# Substitutions in a minibinder against a Williamsia GNAT acetyltransferase

The surface covered by the binder consisted of an exposed strand edge, a neighbouring helix and several loops on a GNAT family acetyltransferase from Williamsia. A 66-residue minibinder laid its second strand along that edge, pairing backbone to backbone. All structures and binding effects described here were computed, and none was measured in an experiment.

Target sequence: MPSAHGVVNPVSPRPSGHGPTTPNARVWVAHTPDQAVGMVCLTEYTRMPSPRTSAAGSWGYLGHLYVRPEYRGVGIGARLVDCLLHNAEVRGYRKVILSPSELSMPLYSRHGFTRDNDVMVRRL

Starting binder sequence: PNEDEELVAVIKGGDITISNLSVPPDLNAYIEGDTIVFVVPNEEDKKELEKRIPKKYKGIKIKIKQ

Folding the sequences together gives this model.
């Protein structure tokens, strides 16, 4: 199936970072000196490489955004998203996508996220 | 602080800092109490992650489960 070795594969919806030494996700942790109080994760995805478009764009998935209830309402979630989006920009990602919850919709809207209805899903 | 840390608030008498970790793809992760929990699908992935991520990072407890 698809690999960087010239084998063409019709689909390979997998994150970047094949192999044990290539990280392709980032976790930001909001914390006190000894307690985790919040987190967010950015996972990188790329188009399959090809001989002519090795610089094909990458995009990110924002997941696992969480702030412990007793630490909410003071901007920690927004700052976590800020860190994530800055990293995505520095890495040149074409876009960042996510699956929002009802509670998180206002936060994401304030960071420039908008709905996109072009995704079709086939459960397996 | 270094490039991987950012002070973001002082709350409940303590500083809240944001720090960055690089991890393998396809992790499920959550916070349980004061601990970051990573969930991996099998023992081989658990052993690999344990080599890459310390059981404590920046003083924060990390647990890796199957």
């Amino acid at each position: 199936m698809p690999s960087a070795h010239g084998v063409v594969n019709p689909v390979s919806p997998r994150p970047s970072g094949h192999g044990p030494t290539t990280p392709n996700a980032r976790v930001w942790v909001a914390h006190t000196p000894d307690q985790a109080v919040g987190m967010v994760c950015l996972t990188e995805y790329t188009r399959m490489p090809s001989p002519r478009t090795s610089a094909a764009g990458s995009w990110g998935y924002l997941g696992h955004l969480y702030v412990r209830p007793e630490y909410r309402g003071v901007g920690i979630g927004a700052r976590l998203v800020d860190c994530l989006l800055h990293n995505a920009e520095v890495r040149g990602y074409r876009k960042v996508i996510l699956s929002p919850s009802e509670l998180s919709m206002p936060l994401y809207s304030r960071h420039g996220f908008t709905r996109d209805n072009d995704v079709m899903v086939r459960r397996l | 602080p270094n490039e991987d840390e950012e002070l973001v608030a002082v709350i409940k008498g303590g500083d809240i800092t944001i720090s960055n970790l690089s991890v393998p793809p396809d992790l499920n992760a959550y916070i349980e109490g004061d601990t970051i929990v990573f969930v991996v699908p099998n023992e081989e992935d658990k052993k690999e992650l344990e080599k890459r991520i310390p059981k404590k990072y920046k003083g924060i407890k990390i647990k890796i489960k199957q």

Each variant was made from the running best and compared with it.

## E to F at position 48

Changing E to F at position 48 lowered predicted affinity sharply. The glutamate, in the binder's helix, had only grazed target P20, yet the variant could not be placed reliably on the target. So marginal a contact did not explain the loss.

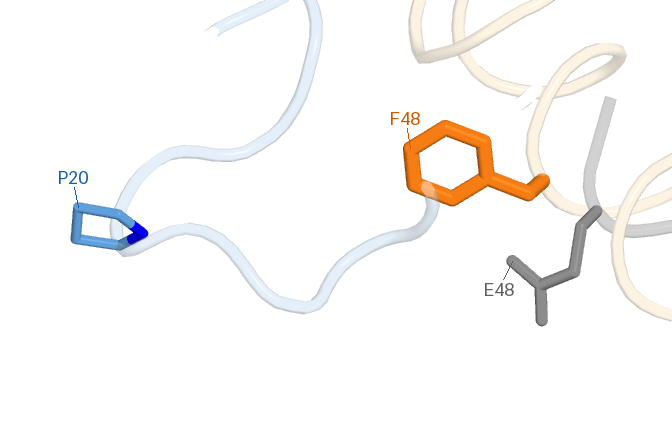
E to F at position 48 near target P20, with the old side chain gray, the new one orange and target residues blue. Here and below, any dashes link polar atoms that lie close in one sampled model; the text goes by what most predictions agree on, which may be fewer bonds.

## N to D at position 28

Predicted affinity was higher with N to D at position 28, and this variant became the running best. On the binder's third strand, the asparagine had just brushed target H64, whereas the aspartate packed against it. A carboxylate may be the better partner for a histidine, which can donate a hydrogen bond or carry positive charge.

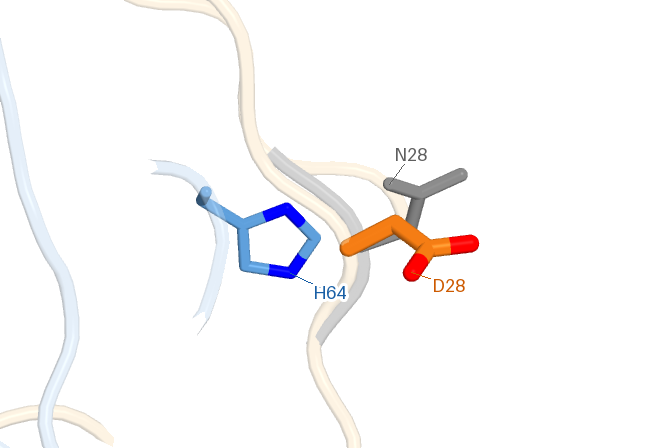
N to D at position 28 beside target H64.

## R to Y at position 52

Substituting R to Y at position 52 left predicted affinity about the same. The arginine, in the binder's helix, had lightly touched target T21 and P23. Tyrosine packed against T21 and hydrogen-bonded to it, but this brought no evident advantage, and arginine was kept.

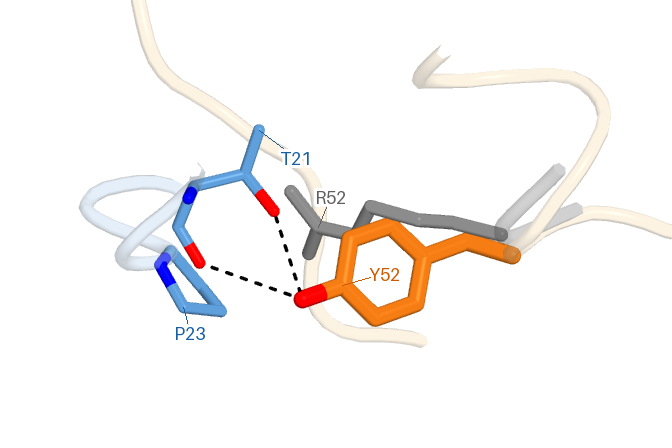
R to Y at position 52 with target T21 and P23.

## I to Q at position 60

With I to Q at position 60, predicted affinity was far lower. The isoleucine had reached from a binder loop to target H31, D34, Q35 and A36, and the variant had no dependable binding mode. A polar amide was probably a poor replacement for this hydrophobic packing.

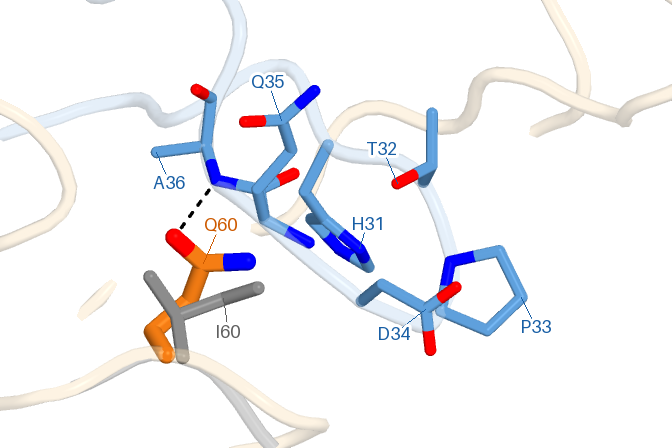
I to Q at position 60 with target residues H31 to A36.

## T to E at position 17, I to E at 31 and E to Q at 48

Together, T to E at position 17, I to E at 31 and E to Q at 48 gave much lower predicted affinity. Binder T17 had paired with the backbone of target H31, binder I31 had packed against target A36, G38, M39, Y66 and R68, and binder E48 had lacked a stable contact. No credible complex emerged. Placing a charge in the packed site at 31 was a plausible cause, although it was not tested alone.

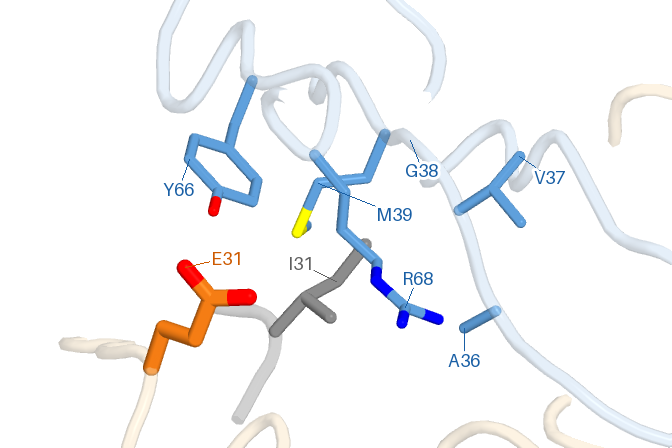
I to E at position 31, overlaid on the earlier pose, with target A36, G38, M39, Y66 and R68.

## P to V at position 25

Predicted affinity fell steeply with P to V at position 25. The loop proline had rested against target N24, which valine hardly reached. Binder V23, D34 and I60 also lost contacts, suggesting that the rigid proline helped to position more than its own loop.

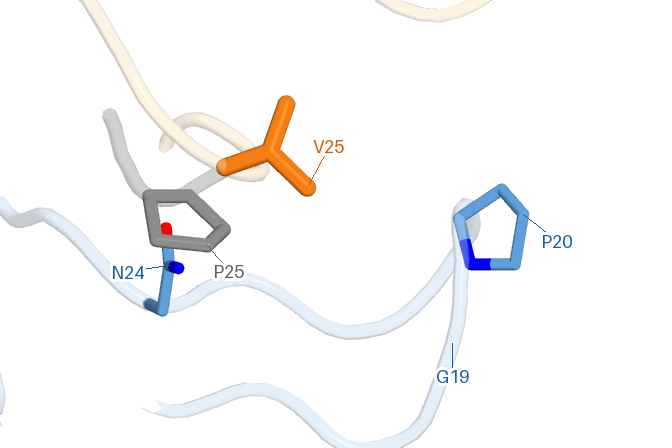
P to V at position 25 near target G19, P20 and N24, with the old binder overlaid on the new pose.

## I to L at position 36

The substitution I to L at position 36 raised predicted affinity and was carried forward. This fourth-strand side chain moved its packing from target V29 to M39, while binder I60 took up contact with V29. Leucine branches farther from the backbone than isoleucine, which may have suited this hydrophobic patch.

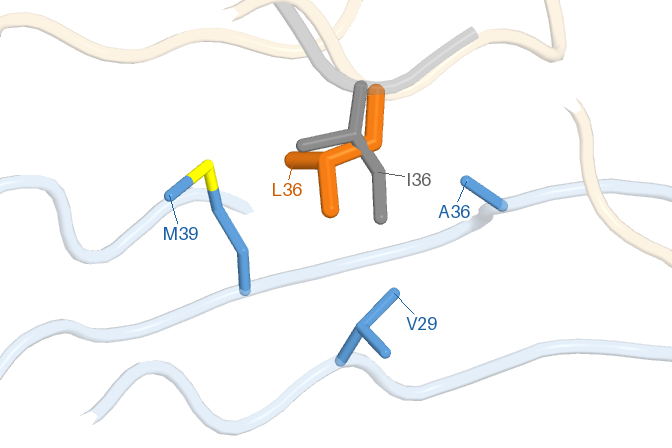
I to L at position 36 with target V29, A36 and M39.

## D to L at position 15, V to M at 23 and F to Q at 38

Combining D to L at position 15, V to M at 23 and F to Q at 38 made predicted affinity far lower. Binder D15 had only skirted target residues 31 to 33, but binder V23 had paired with target A25 and, like binder F38, packed against target V27. The variant found no reliable placement. Disturbed packing around V27 may have contributed, though no single substitution could be blamed.

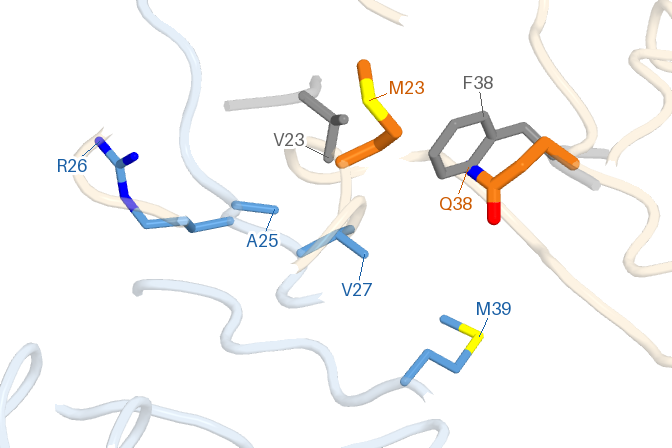
V to M at position 23 and F to Q at 38, overlaid on the earlier pose, with target A25, R26, V27 and M39.

## P to R at position 24

Predicted affinity was lower for P to R at position 24. Both residues, in a binder loop, merely grazed target A25. Despite new contacts elsewhere, binder V23 and F38 stopped packing against target V27, perhaps because the loop was less constrained without proline.

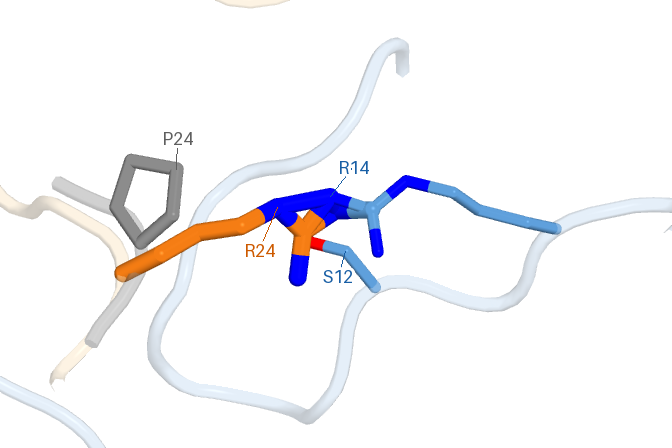
P to R at position 24 with target S12 and R14.

## N to L at position 20, L to I at 21 and Y to V at 57

A variant carrying N to L at position 20, L to I at 21 and Y to V at 57 had higher predicted affinity and became the running best. On the pairing strand, binder L20 kept the packing against target R26 and W28 but gave up the hydrogen bond to R26, and binder I21 preserved the backbone bond to target V27. In a binder loop, V57 packed against target H31, where tyrosine had made no lasting contact.

Elsewhere, binder E3 gained a salt bridge to target R91, and binder D28 a hydrogen bond to target H64. Binder L36 returned from target M39 to V29, and binder I16 and F38 each lost a contact. The improvement could be credited only to the combination.

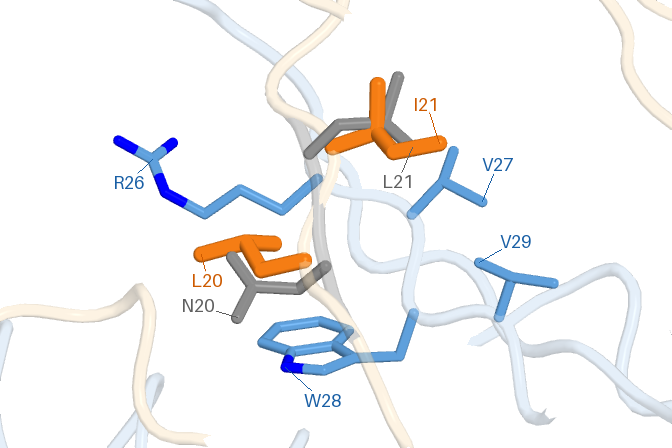
N to L at position 20 and L to I at 21 with target R26, V27, W28 and V29.

## G to Y at position 59

Introducing G to Y at position 59 lowered predicted affinity. The loop glycine had scarcely met target P33 and D34, whereas tyrosine packed broadly from target V29 to A36 and hydrogen-bonded to H31. However, the binder shifted, and its V57 and I60 lost contact with target H31. The ring apparently displaced useful packing.

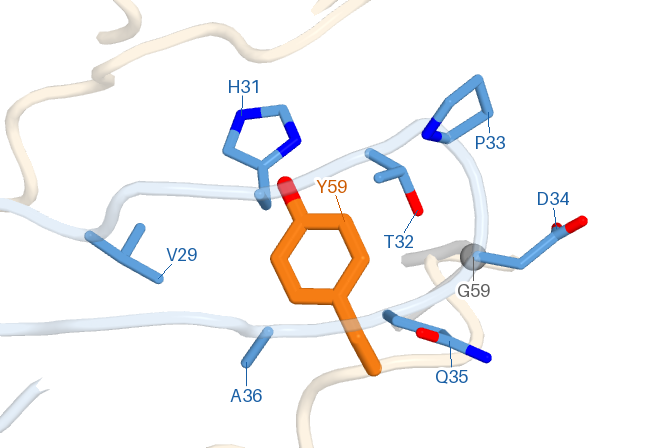
G to Y at position 59 with target V29 and H31 to A36, with the old binder overlaid on the new pose.

## S to L at position 19

With S to L at position 19, predicted affinity declined. The pairing strand kept its backbone bond to target V29, but the serine's hydrogen bond to target H31 disappeared. Leucine has no hydroxyl to supply that bond, which probably accounted for the decline.

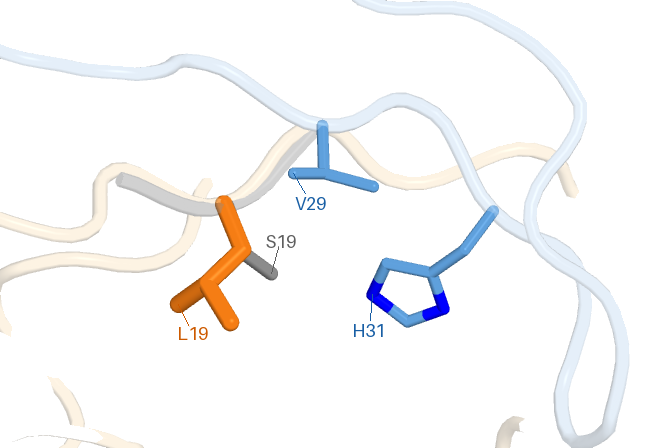
S to L at position 19 with target V29 and H31.

## I to V at position 21

Predicted affinity was essentially unchanged by I to V at position 21, so isoleucine stayed. Either residue could make the backbone bond to target V27. The binder shifted and lost its contacts from E3 to target R91 and from V57 to target H31, suggesting that neither was essential.

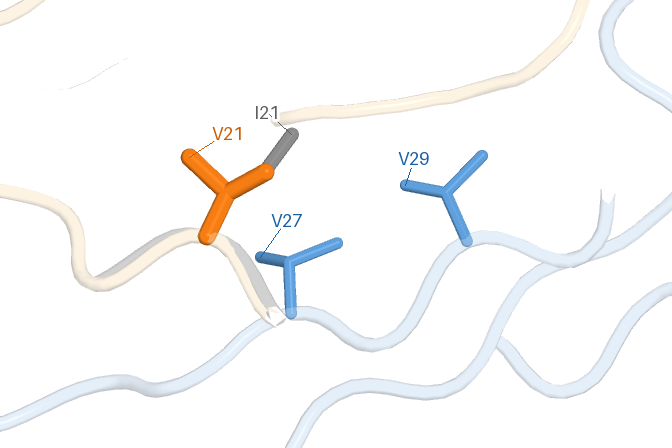
I to V at position 21 with target V27 and V29.

## Y to L at position 30

The change Y to L at position 30 gave far lower predicted affinity. The third-strand tyrosine had only brushed target M39, and leucine made no consistent contact. The binder moved, its I31 leaving target A36 and G38 as its D34 formed a salt bridge with target R68. The aromatic ring may have helped to hold this strand in place.

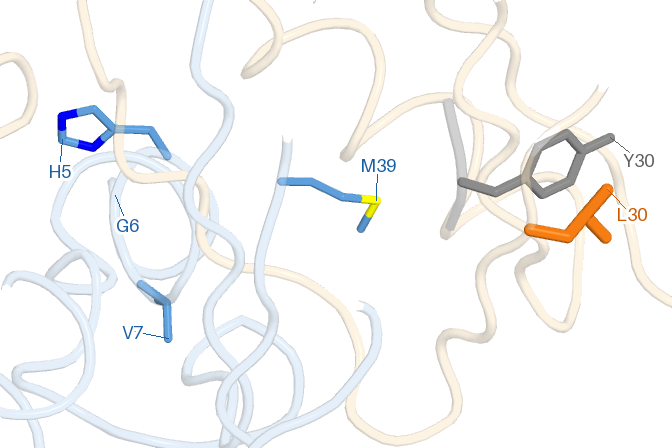
Y to L at position 30 with target H5, G6, V7 and M39.

## I to T at position 11

Making the substitution I to T at position 11 had little effect on predicted affinity, and it was not retained. From the binder's first strand, isoleucine had packed against target Y71, V74 and I76, while the smaller threonine reached only Y71. The other contacts therefore seemed dispensable.

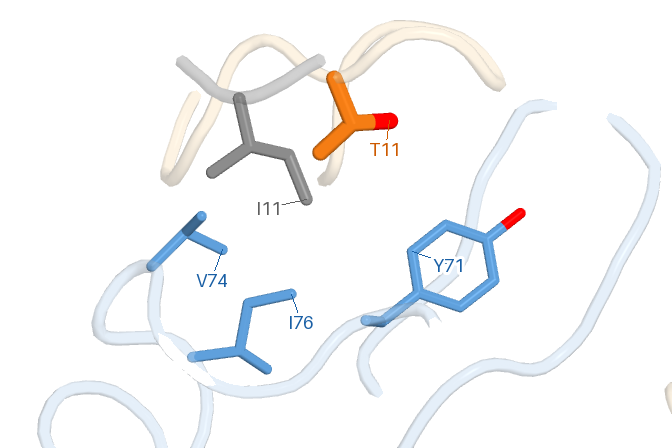
I to T at position 11 with target Y71, V74 and I76.

## I to S at position 16

Predicted affinity dropped greatly with I to S at position 16. On the pairing strand, the isoleucine had nestled among target A30, H31, Y71 and I76, and the variant yielded no trustworthy complex. Serine was probably too small and polar to fill this largely hydrophobic site.

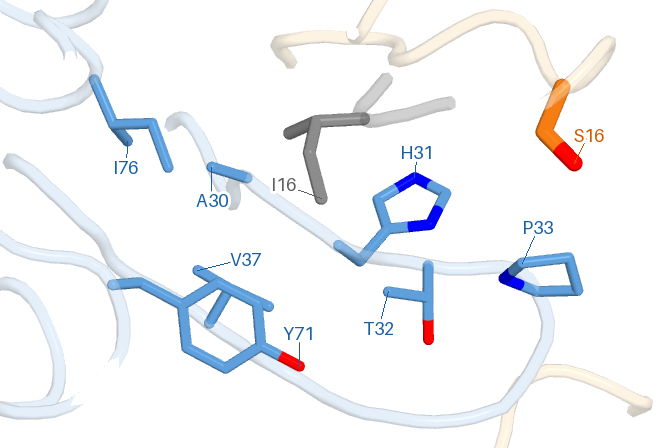
I to S at position 16, overlaid on the earlier pose, with target A30, H31, Y71 and I76.

## L to I at position 7

For L to I at position 7, predicted affinity held about level, and leucine remained. Both isomers packed from the binder's first strand against target C83. The salt bridge between binder E3 and target R91 was again lost without apparent cost.

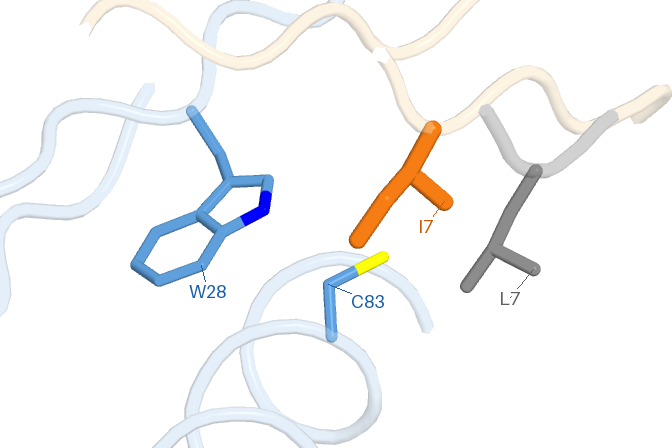
L to I at position 7 with target W28 and C83, with the old binder overlaid on the new pose.

## The resulting design and what the target favors

The best design combined N to D at position 28, I to L at 36, N to L at 20, L to I at 21 and Y to V at 57. Its interface was modelled with confidence, and its predicted affinity was far higher than that of the starting binder.

Final binder sequence: PNEDEELVAVIKGGDITISLISVPPDLDAYIEGDTLVFVVPNEEDKKELEKRIPKKVKGIKIKIKQ

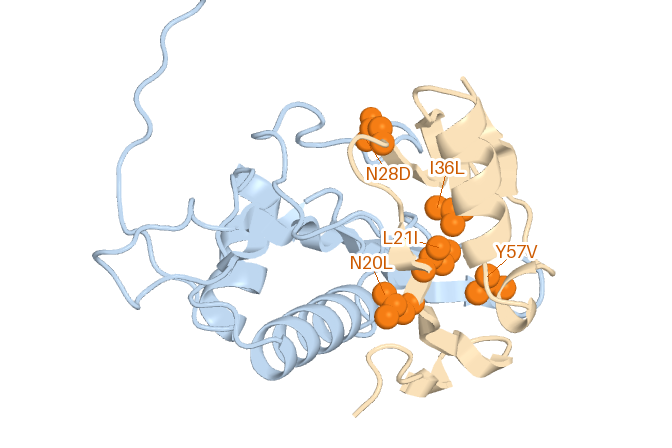
The final complex, with the target pale blue, the binder pale orange and side chains that differ from the start as orange spheres.

The predictions favored a binder strand paired, through positions 17, 19, 21 and 23, with target H31, V29, V27 and A25. Around it, they favored hydrophobic side chains: isoleucine at 16 against target Y71 and I76, isoleucine at 60 against the target's H31 to Q35 stretch, and leucine at 36 near target V29. Binder I18 and I31 also packed extensively, although neither was varied alone. The preferred polar partners were serine at 19 for target H31 and aspartate at 28 for target H64.

Binder positions 7, 11, 21 and 52 tolerated the alternatives tried. The predictions argued against polar residues at 16 or 60, bulky rings at 48 or 59, and replacing the binder's P24, P25 or Y30, whose importance exceeded what their modest direct contacts suggested.